Side chains at the interface of a nanobody and a response regulator

The target, a response regulator transcription factor from Phocaeicola plebeius, is represented by this sequence: MLKSADINELTLAIQTILKGGQYLCKRFKTILNRMQTEEQIKEQLTLREMEVLQAIAKGFNTREIADLLHVSNNTIETHRKSLMSKLEARNAVDLVLKAINLGIIPLDSK

The starting binder, a nanobody, has this sequence: QVQLQESGGGLVQAGGSLRLSCAASGNTASIHVMGWYRQAPGKEREFVAAINRRGNTLYADSVKGRFTISRDNAKNTVYLQMNSLKPEDTAVYYCASGSRSYWGQGTQVTVSS

Here is the predicted structure of the unmutated complex.
């Protein structure tokens, strides 16, 4: 037997469908919104920005990343600034934590 | 000037293991990152793994979980432990500085099925 809260959710879902909209349970709506946000941010990162982010997460500094990717230190600092902006991070530690939370890089440090 | 010398390549059955070594000599204090690259016949040279002086490591996705890069700072030597080898790992393996200004001669790894 449905409780009164479940009946209200069903009624709202039917009304949304009749209006040509998409009704989602509150529990599933939160999950779908999080998935869409993660995909949007992943699409904003360039291939080179992903490479830099992965190296930062593994503990490589700007000079080491520049050596690894065969570019100037200034080029890597530009990518770090772009990453900080796109992920709204204050520093490298914050950047890595936000990237893990968004599913862009794995929680596994290895 | 830095000189890099690879060793440890050879023929191995699929599922087997090999350990490559790269000894660095000369002005090694200027090298911040050491790495391994490989080139299979008819393919471009590709990144395999890198390690910095503090021991932080980075791997290509194709080798993650199977290969381990390590270093011995006292010997100025970098190692690549290759486990669970597959025929697609067959290539010439090169040790390189991070800037890729210095390369070894390469060592052949052949994995038979």
């Amino acid at each position: 037997m449905l409780k009164s809260a479940d009946i209200n959710e069903l009624t709202l879902a039917i009304q949304t469908i009749l209006k040509g909209g998409q009704y989602l349970c509150k529990r599933f709506k939160t999950i779908l919104n999080r998935m869409q946000t993660e995909e949007q941010i992943k699409e904003q990162l360039t291939l080179r920005e992903m490479e830099v982010l992965q190296a930062i997460a593994k503990g490589f500094n700007t000079r080491e990343i520049a050596d690894l990717l065969h570019v100037s230190n200034n080029t890597i600092e530009t990518h770090r600034k772009s990453l900080m902006s796109k992920l709204e991070a204050r520093n490298a530690v914050d950047l890595v934590l936000k990237a893990i939370n968004l599913g862009i890089i794995p929680l596994d440090s290895k | 000037q830095v000189q890099l010398q690879e060793s440890g390549g050879g023929l191995v059955q699929a599922g087997g293991s090999l350990r490559l070594s790269c000894a660095a000599s000369g002005n090694t204090a200027s090298i911040h990152v050491m790495g391994w690259y490989r080139q299979a016949p008819g393919k471009e040279r590709e990144f395999v793994a890198a390690i910095n002086r503090r021991g932080n490591t980075l791997y290509a996705d194709s080798v993650k979980g199977r290969f381990t890069i390590s270093r011995d700072n006292a010997k100025n030597t970098v190692y690549l432990q290759m486990n669970s080898l597959k025929p697609e790992d067959t290539a010439v393996y090169y040790c390189a500085s991070g800037s890729r200004s210095y390369w070894g001669q390469g060592t052949q790894v052949t994995v038979s099925s």

The target site combines helical residues (Gln54, Ala55, Lys58, Arg63, Glu64, Ala66, Asp67 and Leu68) with loop residues (Gly59, Phe60, Asn61, His70 and Val71). The binder's CDR2 loop lies over target Phe60, with binder Asn52 hydrogen-bonding to target Glu64 and binder Arg54 forming a salt bridge to it. CDR1 meets target Arg63, Phe60 and Glu64, CDR3 reaches target His70, and framework Phe47 rests on target Leu68. Numbering is sequential along each chain and follows no antibody scheme.

All structures and outcomes here are predictions from a model, untested by experiment. Every substitution is in the binder, and each variant is built on and compared with the working design, the best so far.

In CDR2, Ala50 grazes target Phe60 and Leu68, and Asn56 lies against target Gly59 and Phe60. Does changing alanine 50 to aspartate and asparagine 56 to leucine make binding tighter or looser? Much looser, by prediction, and the starting design stays. The model finds no reliable placement for the binder. A carboxylate beside two hydrophobic residues is plausibly costly, but the two substitutions cannot be judged separately.

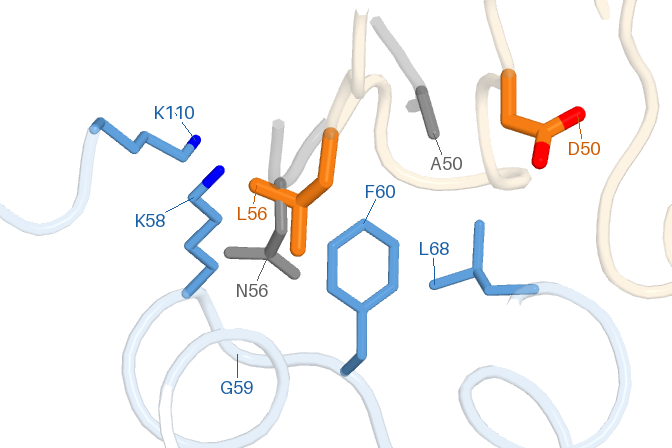
Asparagine 56 to leucine and alanine 50 to aspartate are shown with target Lys58, Gly59, Phe60, Leu68 and Lys110, with old side chains gray, new ones orange and target residues blue. Only one of the repeated predictions is pictured each time, with dashes for its possible hydrogen bonds; the text counts only contacts that most of the models share.

Ser99 in CDR3 makes a backbone hydrogen bond to target His70. Would serine 99 to proline be a gain or a loss? A predicted gain, and this becomes the working design. Pro99 gives up that bond and rests against target Asp67. Binder His32 now hydrogen-bonds to target Arg63, while binder Val33 meets target Asp67 and binder Ala50 meets target Phe60. Proline's ring restricts the backbone and may hold the loop in a shape that seats its neighbors better.

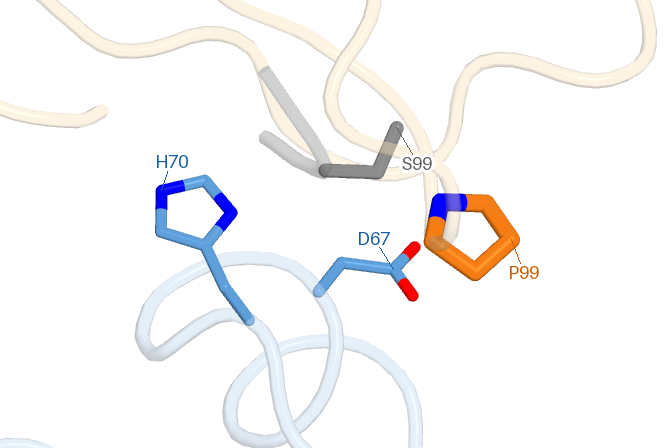
Serine 99 to proline is shown with target Asp67 and His70.

Leu58 in CDR2 nestles among target Gln54, Ala55, Lys58 and Phe60. Is leucine 58 to isoleucine likely to hurt the interaction? Yes, the prediction is worse, so leucine stays. Isoleucine reaches the same four residues, but binder Ala50 loses touch with target Phe60 and Leu68. Branching closer to the backbone may disturb the neighboring fit even though size and hydrophobicity are preserved.

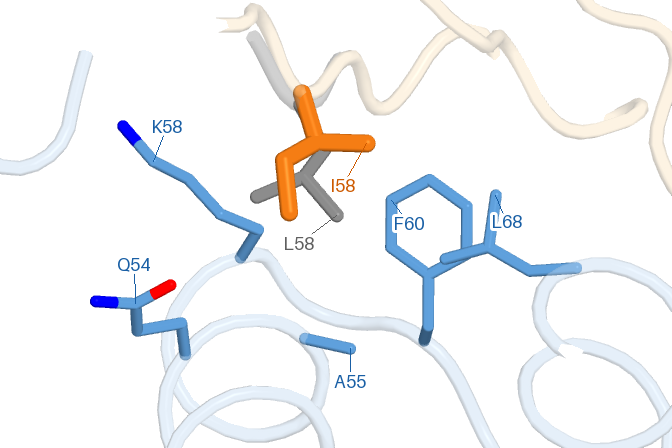
Leucine 58 to isoleucine is shown with target Gln54, Ala55, Lys58, Phe60 and Leu68.

Asn56 sits against target Gly59 and Phe60, and Gly98 in CDR3 brushes target Asp67. With asparagine 56 to serine and glycine 98 to aspartate, does the binder become less sticky? Yes, it is predicted to be far less sticky, and neither substitution is kept. No dependable complex emerges. Serine may cover too little of the target loop, or the new aspartate may repel target Asp67; either or both could be responsible.

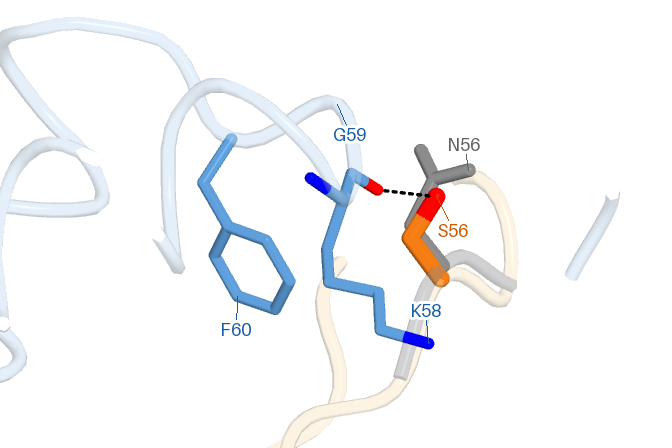
Asparagine 56 to serine is shown with target Lys58, Gly59 and Phe60.

Is asparagine 56 to lysine, alone at that same contact with target Gly59 and Phe60, a gain-of-affinity substitution? No, computed affinity falls, and asparagine remains. Lysine only skims target Lys58, Gly59 and Phe60, and binder Ala50 comes away from Phe60. A compact amide probably fits this loop better than a long side chain that brings positive charge near the target's own lysine.

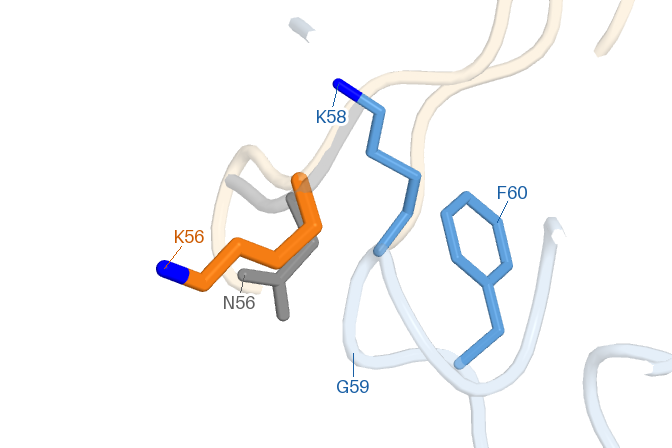
Asparagine 56 to lysine is shown with target Lys58, Gly59 and Phe60.

Neither Met34 in CDR1 nor Arg100 in CDR3 has a lasting target contact in the working design. Do methionine 34 to isoleucine and arginine 100 to proline tighten or loosen binding? They are predicted to tighten it, and both are carried forward. The contacts do not explain why: neither new residue holds onto the target, binder His32 loses its hydrogen bond to target Arg63, and binder Ala50 leaves target Leu68. Better internal packing or a stiffer CDR3 is possible, but neither substitution can be credited alone.

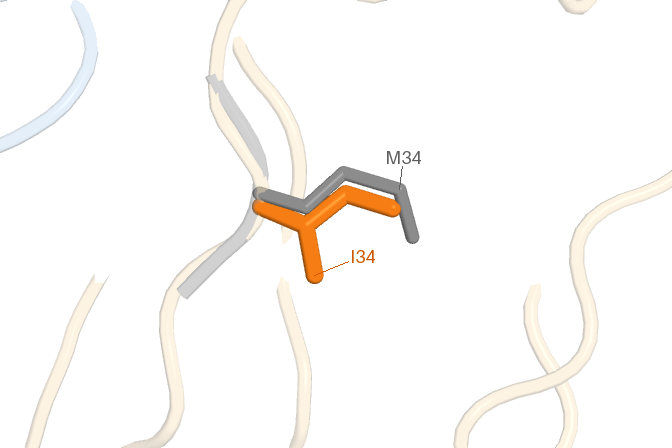
Methionine 34 to isoleucine is shown, with no target residue close enough to draw.

His32 in CDR1 leans on target Arg63, while Thr57 in CDR2 lightly touches target Lys58, Phe60 and Lys110. Would histidine 32 to tryptophan with threonine 57 to aspartate be a gain or a loss? A predicted loss, so the working design stands. Tryptophan spans target Arg63 and Asp67, and aspartate stays at the fringe of Lys58 and Phe60 without forming a salt bridge. The extra contact evidently is not enough, though which substitution costs more is unclear.

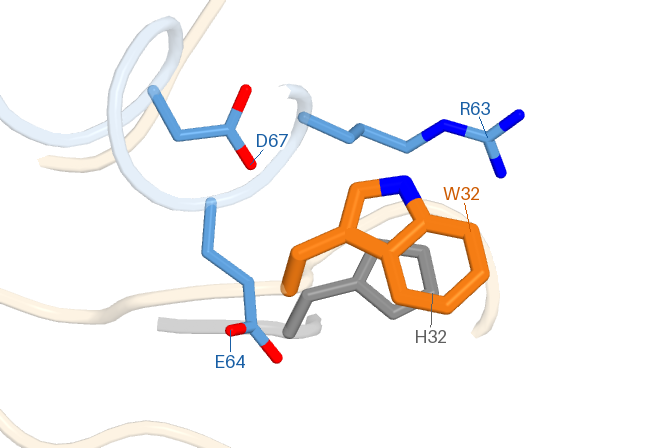
Histidine 32 to tryptophan is shown with target Arg63, Glu64 and Asp67.

Is leucine 58 to glycine, at the position covering target Gln54, Ala55, Lys58 and Phe60, likely to hurt? Yes, severely in the prediction, and it is dropped. The model can no longer place the binder with confidence. Removing the side chain presumably uncovers a hydrophobic patch that anchors the complex, and glycine may also loosen the binder's backbone.

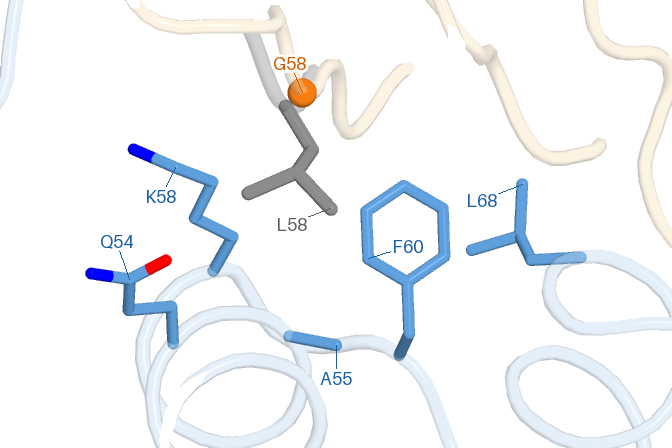
Leucine 58 to glycine is shown with target Gln54, Ala55, Lys58, Phe60 and Leu68.

His32 still rests on target Arg63, with Thr57 just reaching target Lys58, Phe60 and Lys110. Do histidine 32 to tyrosine and threonine 57 to isoleucine make the binder less sticky? Yes, as modelled, so neither is adopted. Tyrosine adds a hydrogen bond to Arg63, and isoleucine remains marginal beside Lys58 and Phe60. Target Leu68 picks up binder Val33 and Ala50 but loses binder Phe47. That rearrangement may offset the new bond, though the cause cannot be assigned to one substitution.

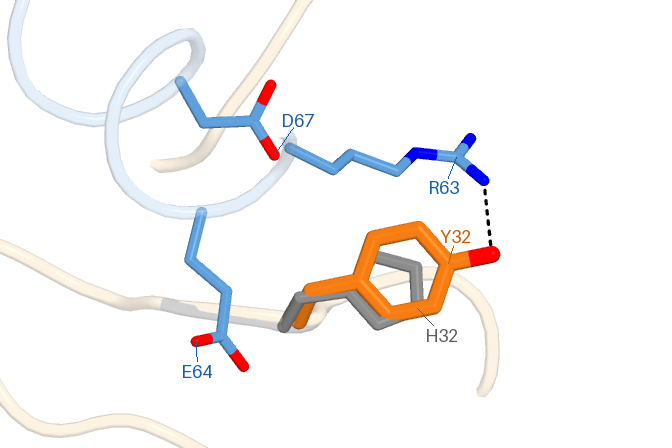
Histidine 32 to tyrosine is shown with target Arg63, Glu64 and Asp67.

Asn52 in CDR2 lies against target Phe60 and Glu64 and hydrogen-bonds to the glutamate. Is asparagine 52 to histidine a gain-of-affinity substitution? No, predicted affinity drops sharply, and asparagine is retained. The variant yields no trustworthy binding arrangement. Histidine can also donate a hydrogen bond, but its larger ring probably cannot reproduce the amide's geometry in this space.

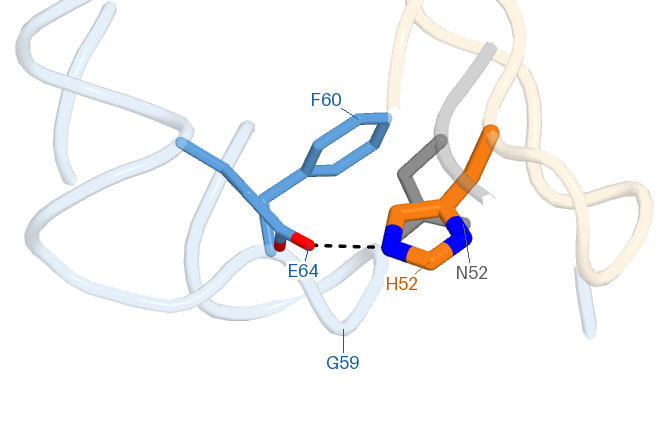
Asparagine 52 to histidine is shown with target Gly59, Phe60 and Glu64.

His32 contacts target Arg63, and Asn56 contacts target Gly59 and Phe60. With histidine 32 to tyrosine and asparagine 56 to histidine, is binding tighter or looser? It is computed to be far looser, and the pair is discarded. Both new residues keep those partners, and His56 even hydrogen-bonds to the backbone of Gly59, so the contacts offer no explanation. Tyr32 does less harm in its earlier pairing, which casts suspicion on His56 without isolating it.

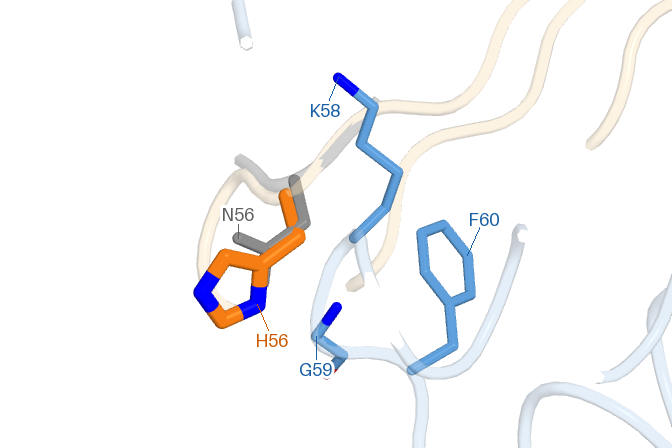
Asparagine 56 to histidine is shown with target Lys58, Gly59 and Phe60.

Ala50 now sits against target Phe60. Would alanine 50 to proline be a gain or a loss? A large predicted loss, so alanine stays. Proline contacts target Leu68 in place of Phe60. It also lacks a backbone NH, and at the base of CDR2 it may distort the strand that supports the loop's other contacts.

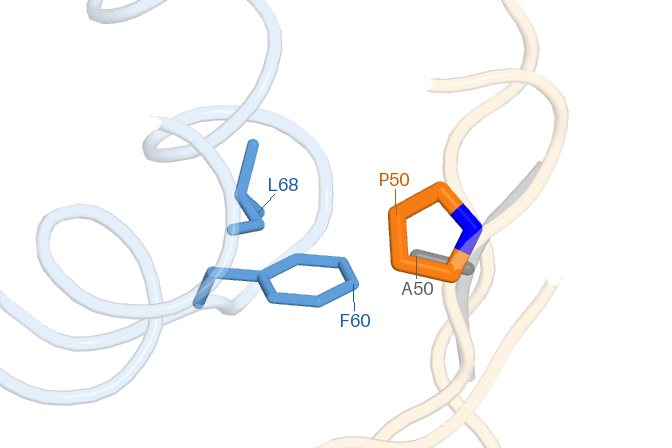
Alanine 50 to proline is shown with target Phe60 and Leu68.

Ala50 and Leu58 share target Phe60, with the leucine also covering target Gln54, Ala55 and Lys58. Are alanine 50 to glycine and leucine 58 to phenylalanine likely to hurt? No, the predicted interaction is about the same, and the working design is unchanged. Glycine has only glancing contact with target Phe60 and Leu68, while phenylalanine trades target Lys58 for Glu51. Binder Val33 reaches target Leu68, and binder Tyr37 hydrogen-bonds to target His70. The smaller residue may make room for the larger, or gains and losses may simply cancel.

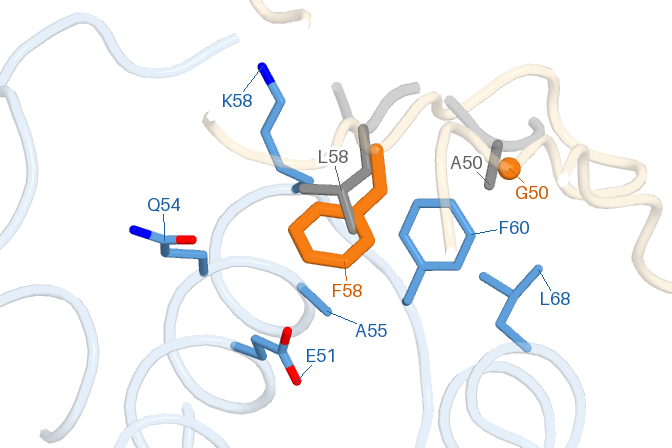
Leucine 58 to phenylalanine and alanine 50 to glycine are shown with target Glu51, Gln54, Ala55, Lys58, Phe60 and Leu68.

His32 has target Arg63 as its partner. With histidine 32 to arginine alone, does the binder become less sticky? No, it is predicted to become stickier, and this is the new working design. Arg32 lies along target Arg63 and Asp67 and forms a salt bridge with the aspartate. Binder Tyr37 gains a hydrogen bond to target His70, while binder Ala50 leaves target Phe60. The charge pairing appears to outweigh any repulsion between the neighboring arginines.

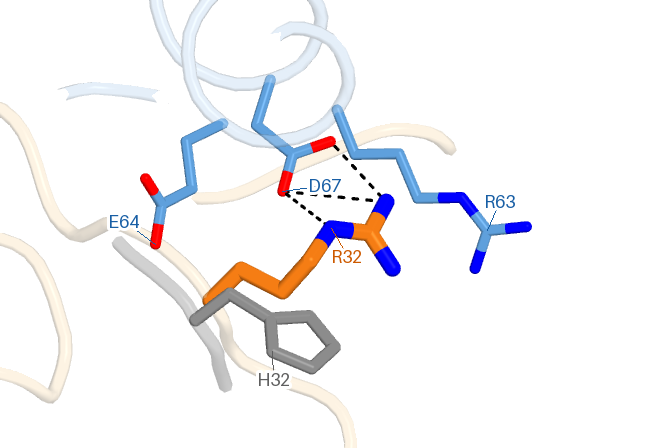
Histidine 32 to arginine is shown with target Arg63, Glu64 and Asp67.

Val33 in CDR1 touches target Phe60, Glu64 and Asp67. Is valine 33 to alanine a gain-of-affinity substitution? No, modelled affinity is essentially unchanged, and valine stays. Alanine contacts target Glu64 and Leu68, binder Ala50 settles against target Phe60 and Leu68, and binder Tyr37 lets go of target His70. Neighbors seem able to compensate for a smaller side chain here.

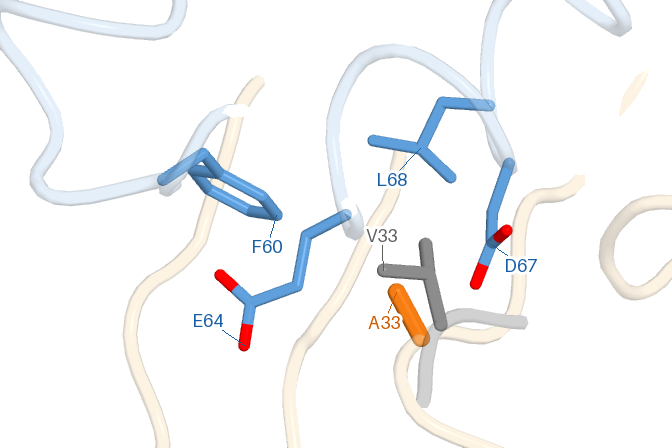
Valine 33 to alanine is shown with target Phe60, Glu64, Asp67 and Leu68.

Ser101 in CDR3 hydrogen-bonds to target His70. Does serine 101 to glycine give tighter or looser binding? Neither; it is predicted to bind about as well, and serine is kept. Glycine makes no persistent target contact. Binder Val33 loses target Phe60 and Glu64, binder Pro99 loses target Asp67, and binder Ala50 regains Phe60. The serine's bond seems dispensable, perhaps because binder Tyr37 still engages His70.

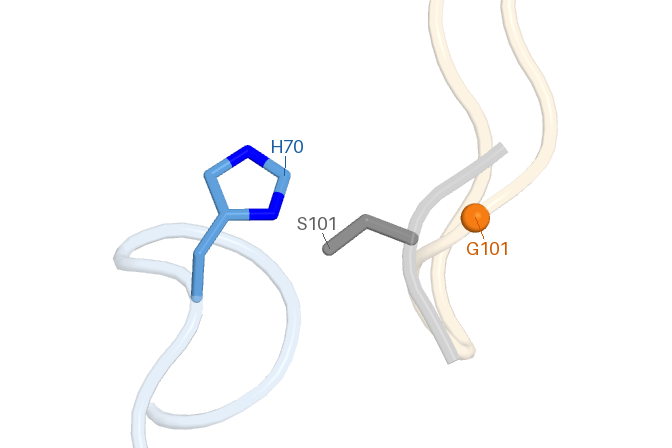
Serine 101 to glycine is shown with target His70.

Would leucine 58 to tryptophan, amid target Gln54, Ala55, Lys58 and Phe60, be a gain or a loss? A heavy loss in the model, so leucine remains. Tryptophan keeps those partners and adds target Glu51 and Leu68, but the binder shifts on the target. Binder Tyr37 separates from target His70, and binder Asn56 loses a hydrogen bond to the backbone of target Lys58. The double ring is probably too bulky to fit without displacing other contacts.

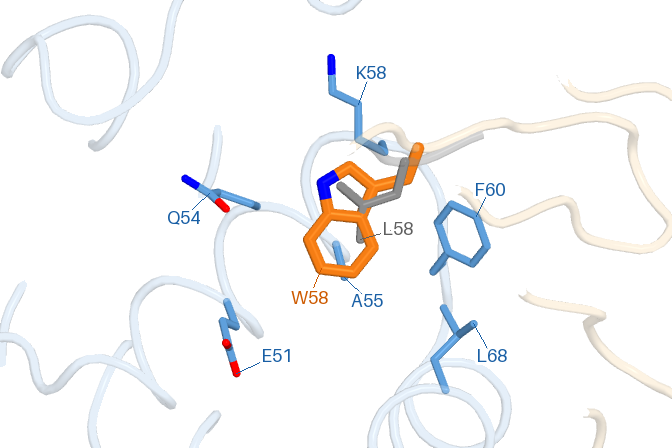
Leucine 58 to tryptophan is shown with target Glu51, Gln54, Ala55, Lys58, Phe60 and Leu68.

Is valine 33 to phenylalanine, at the contact with target Phe60, Glu64 and Asp67, likely to hurt? Yes, the prediction is far worse, and valine is retained. The ring meets target Glu64, Asp67 and Leu68. Binder Ala50 gains target Phe60 and binder Asn56 gains target Lys58, but binder Tyr37 and Ser101 both lose their hydrogen bonds to target His70. Since alanine is tolerated, excess bulk beside two acidic residues is the likely problem.

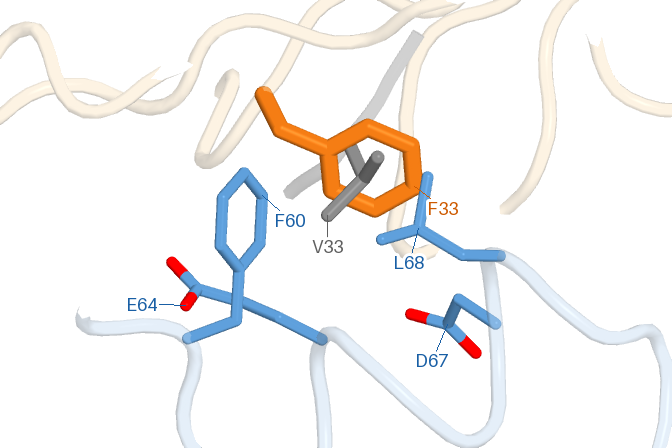
Valine 33 to phenylalanine is shown with target Phe60, Glu64, Asp67 and Leu68.

Arg32 lies beside target Arg63 and forms a salt bridge with target Asp67. With arginine 32 to leucine, does the binder become less sticky? Yes, far less by prediction, so arginine stays. Leucine touches only Arg63. It removes the like-charge encounter but also the salt bridge, supporting the inference that pairing with Asp67 matters more.

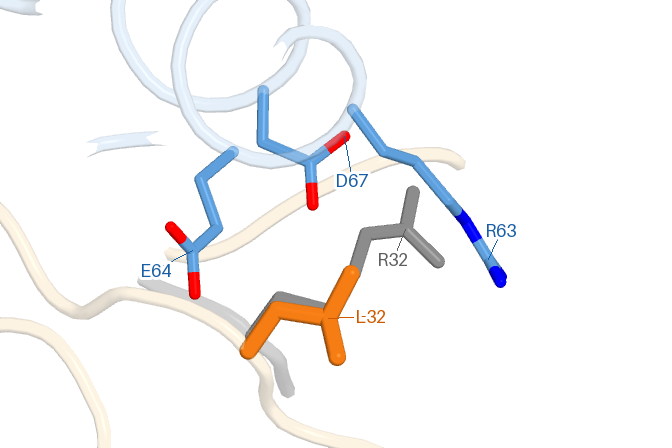
Arginine 32 to leucine is shown with target Arg63, Glu64 and Asp67.

The best design overall carries histidine 32 to arginine, methionine 34 to isoleucine, serine 99 to proline and arginine 100 to proline. It is predicted to bind far better than the starting binder, with moderate confidence in the modelled interface. Its sequence is: QVQLQESGGGLVQAGGSLRLSCAASGNTASIRVIGWYRQAPGKEREFVAAINRRGNTLYADSVKGRFTISRDNAKNTVYLQMNSLKPEDTAVYYCASGPPSYWGQGTQVTVSS

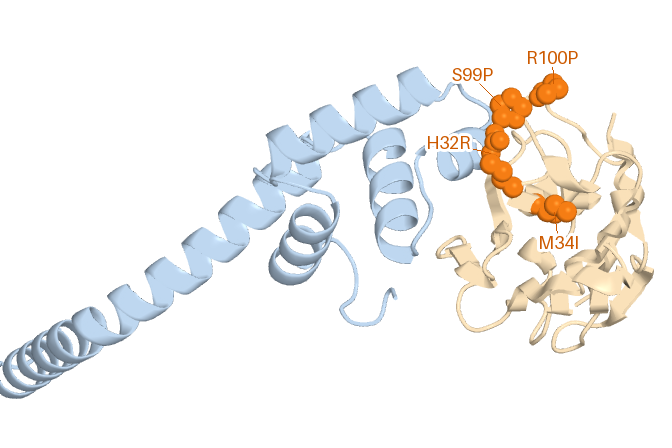
The whole final complex is shown with the target pale blue, the binder pale orange and the side chains that differ from the start as orange spheres.

The predictions favor a binder that fits closely around target Phe60 and answers the nearby acidic residues. In CDR2, that means leucine at 58, asparagines at 52 and 56, and a small residue such as alanine at 50. Binder Arg54 maintains its salt bridge to target Glu64, and binder Phe47 covers target Leu68, though neither is varied. In CDR1, the predictions favor arginine at 32 to pair with target Asp67 and a small side chain, valine or alanine, at 33. Proline is favored at 99, while Ile34 and Pro100 are supported only as a pair. Binder Tyr37, Ser101 and Trp103 meet target His70, although the serine appears optional.

The predictions disfavor glycine, isoleucine or tryptophan at binder position 58, with phenylalanine breaking even in its one test, alongside Gly50. They also count against proline at 50, histidine at 52, lysine at 56, phenylalanine at 33 and leucine at 32. Aspartate at 50 or 98 and aromatic replacements at 32 are suspect, but appear only in paired substitutions. Across this site, the predictions reward suitable size, shape and charge more reliably than added contact.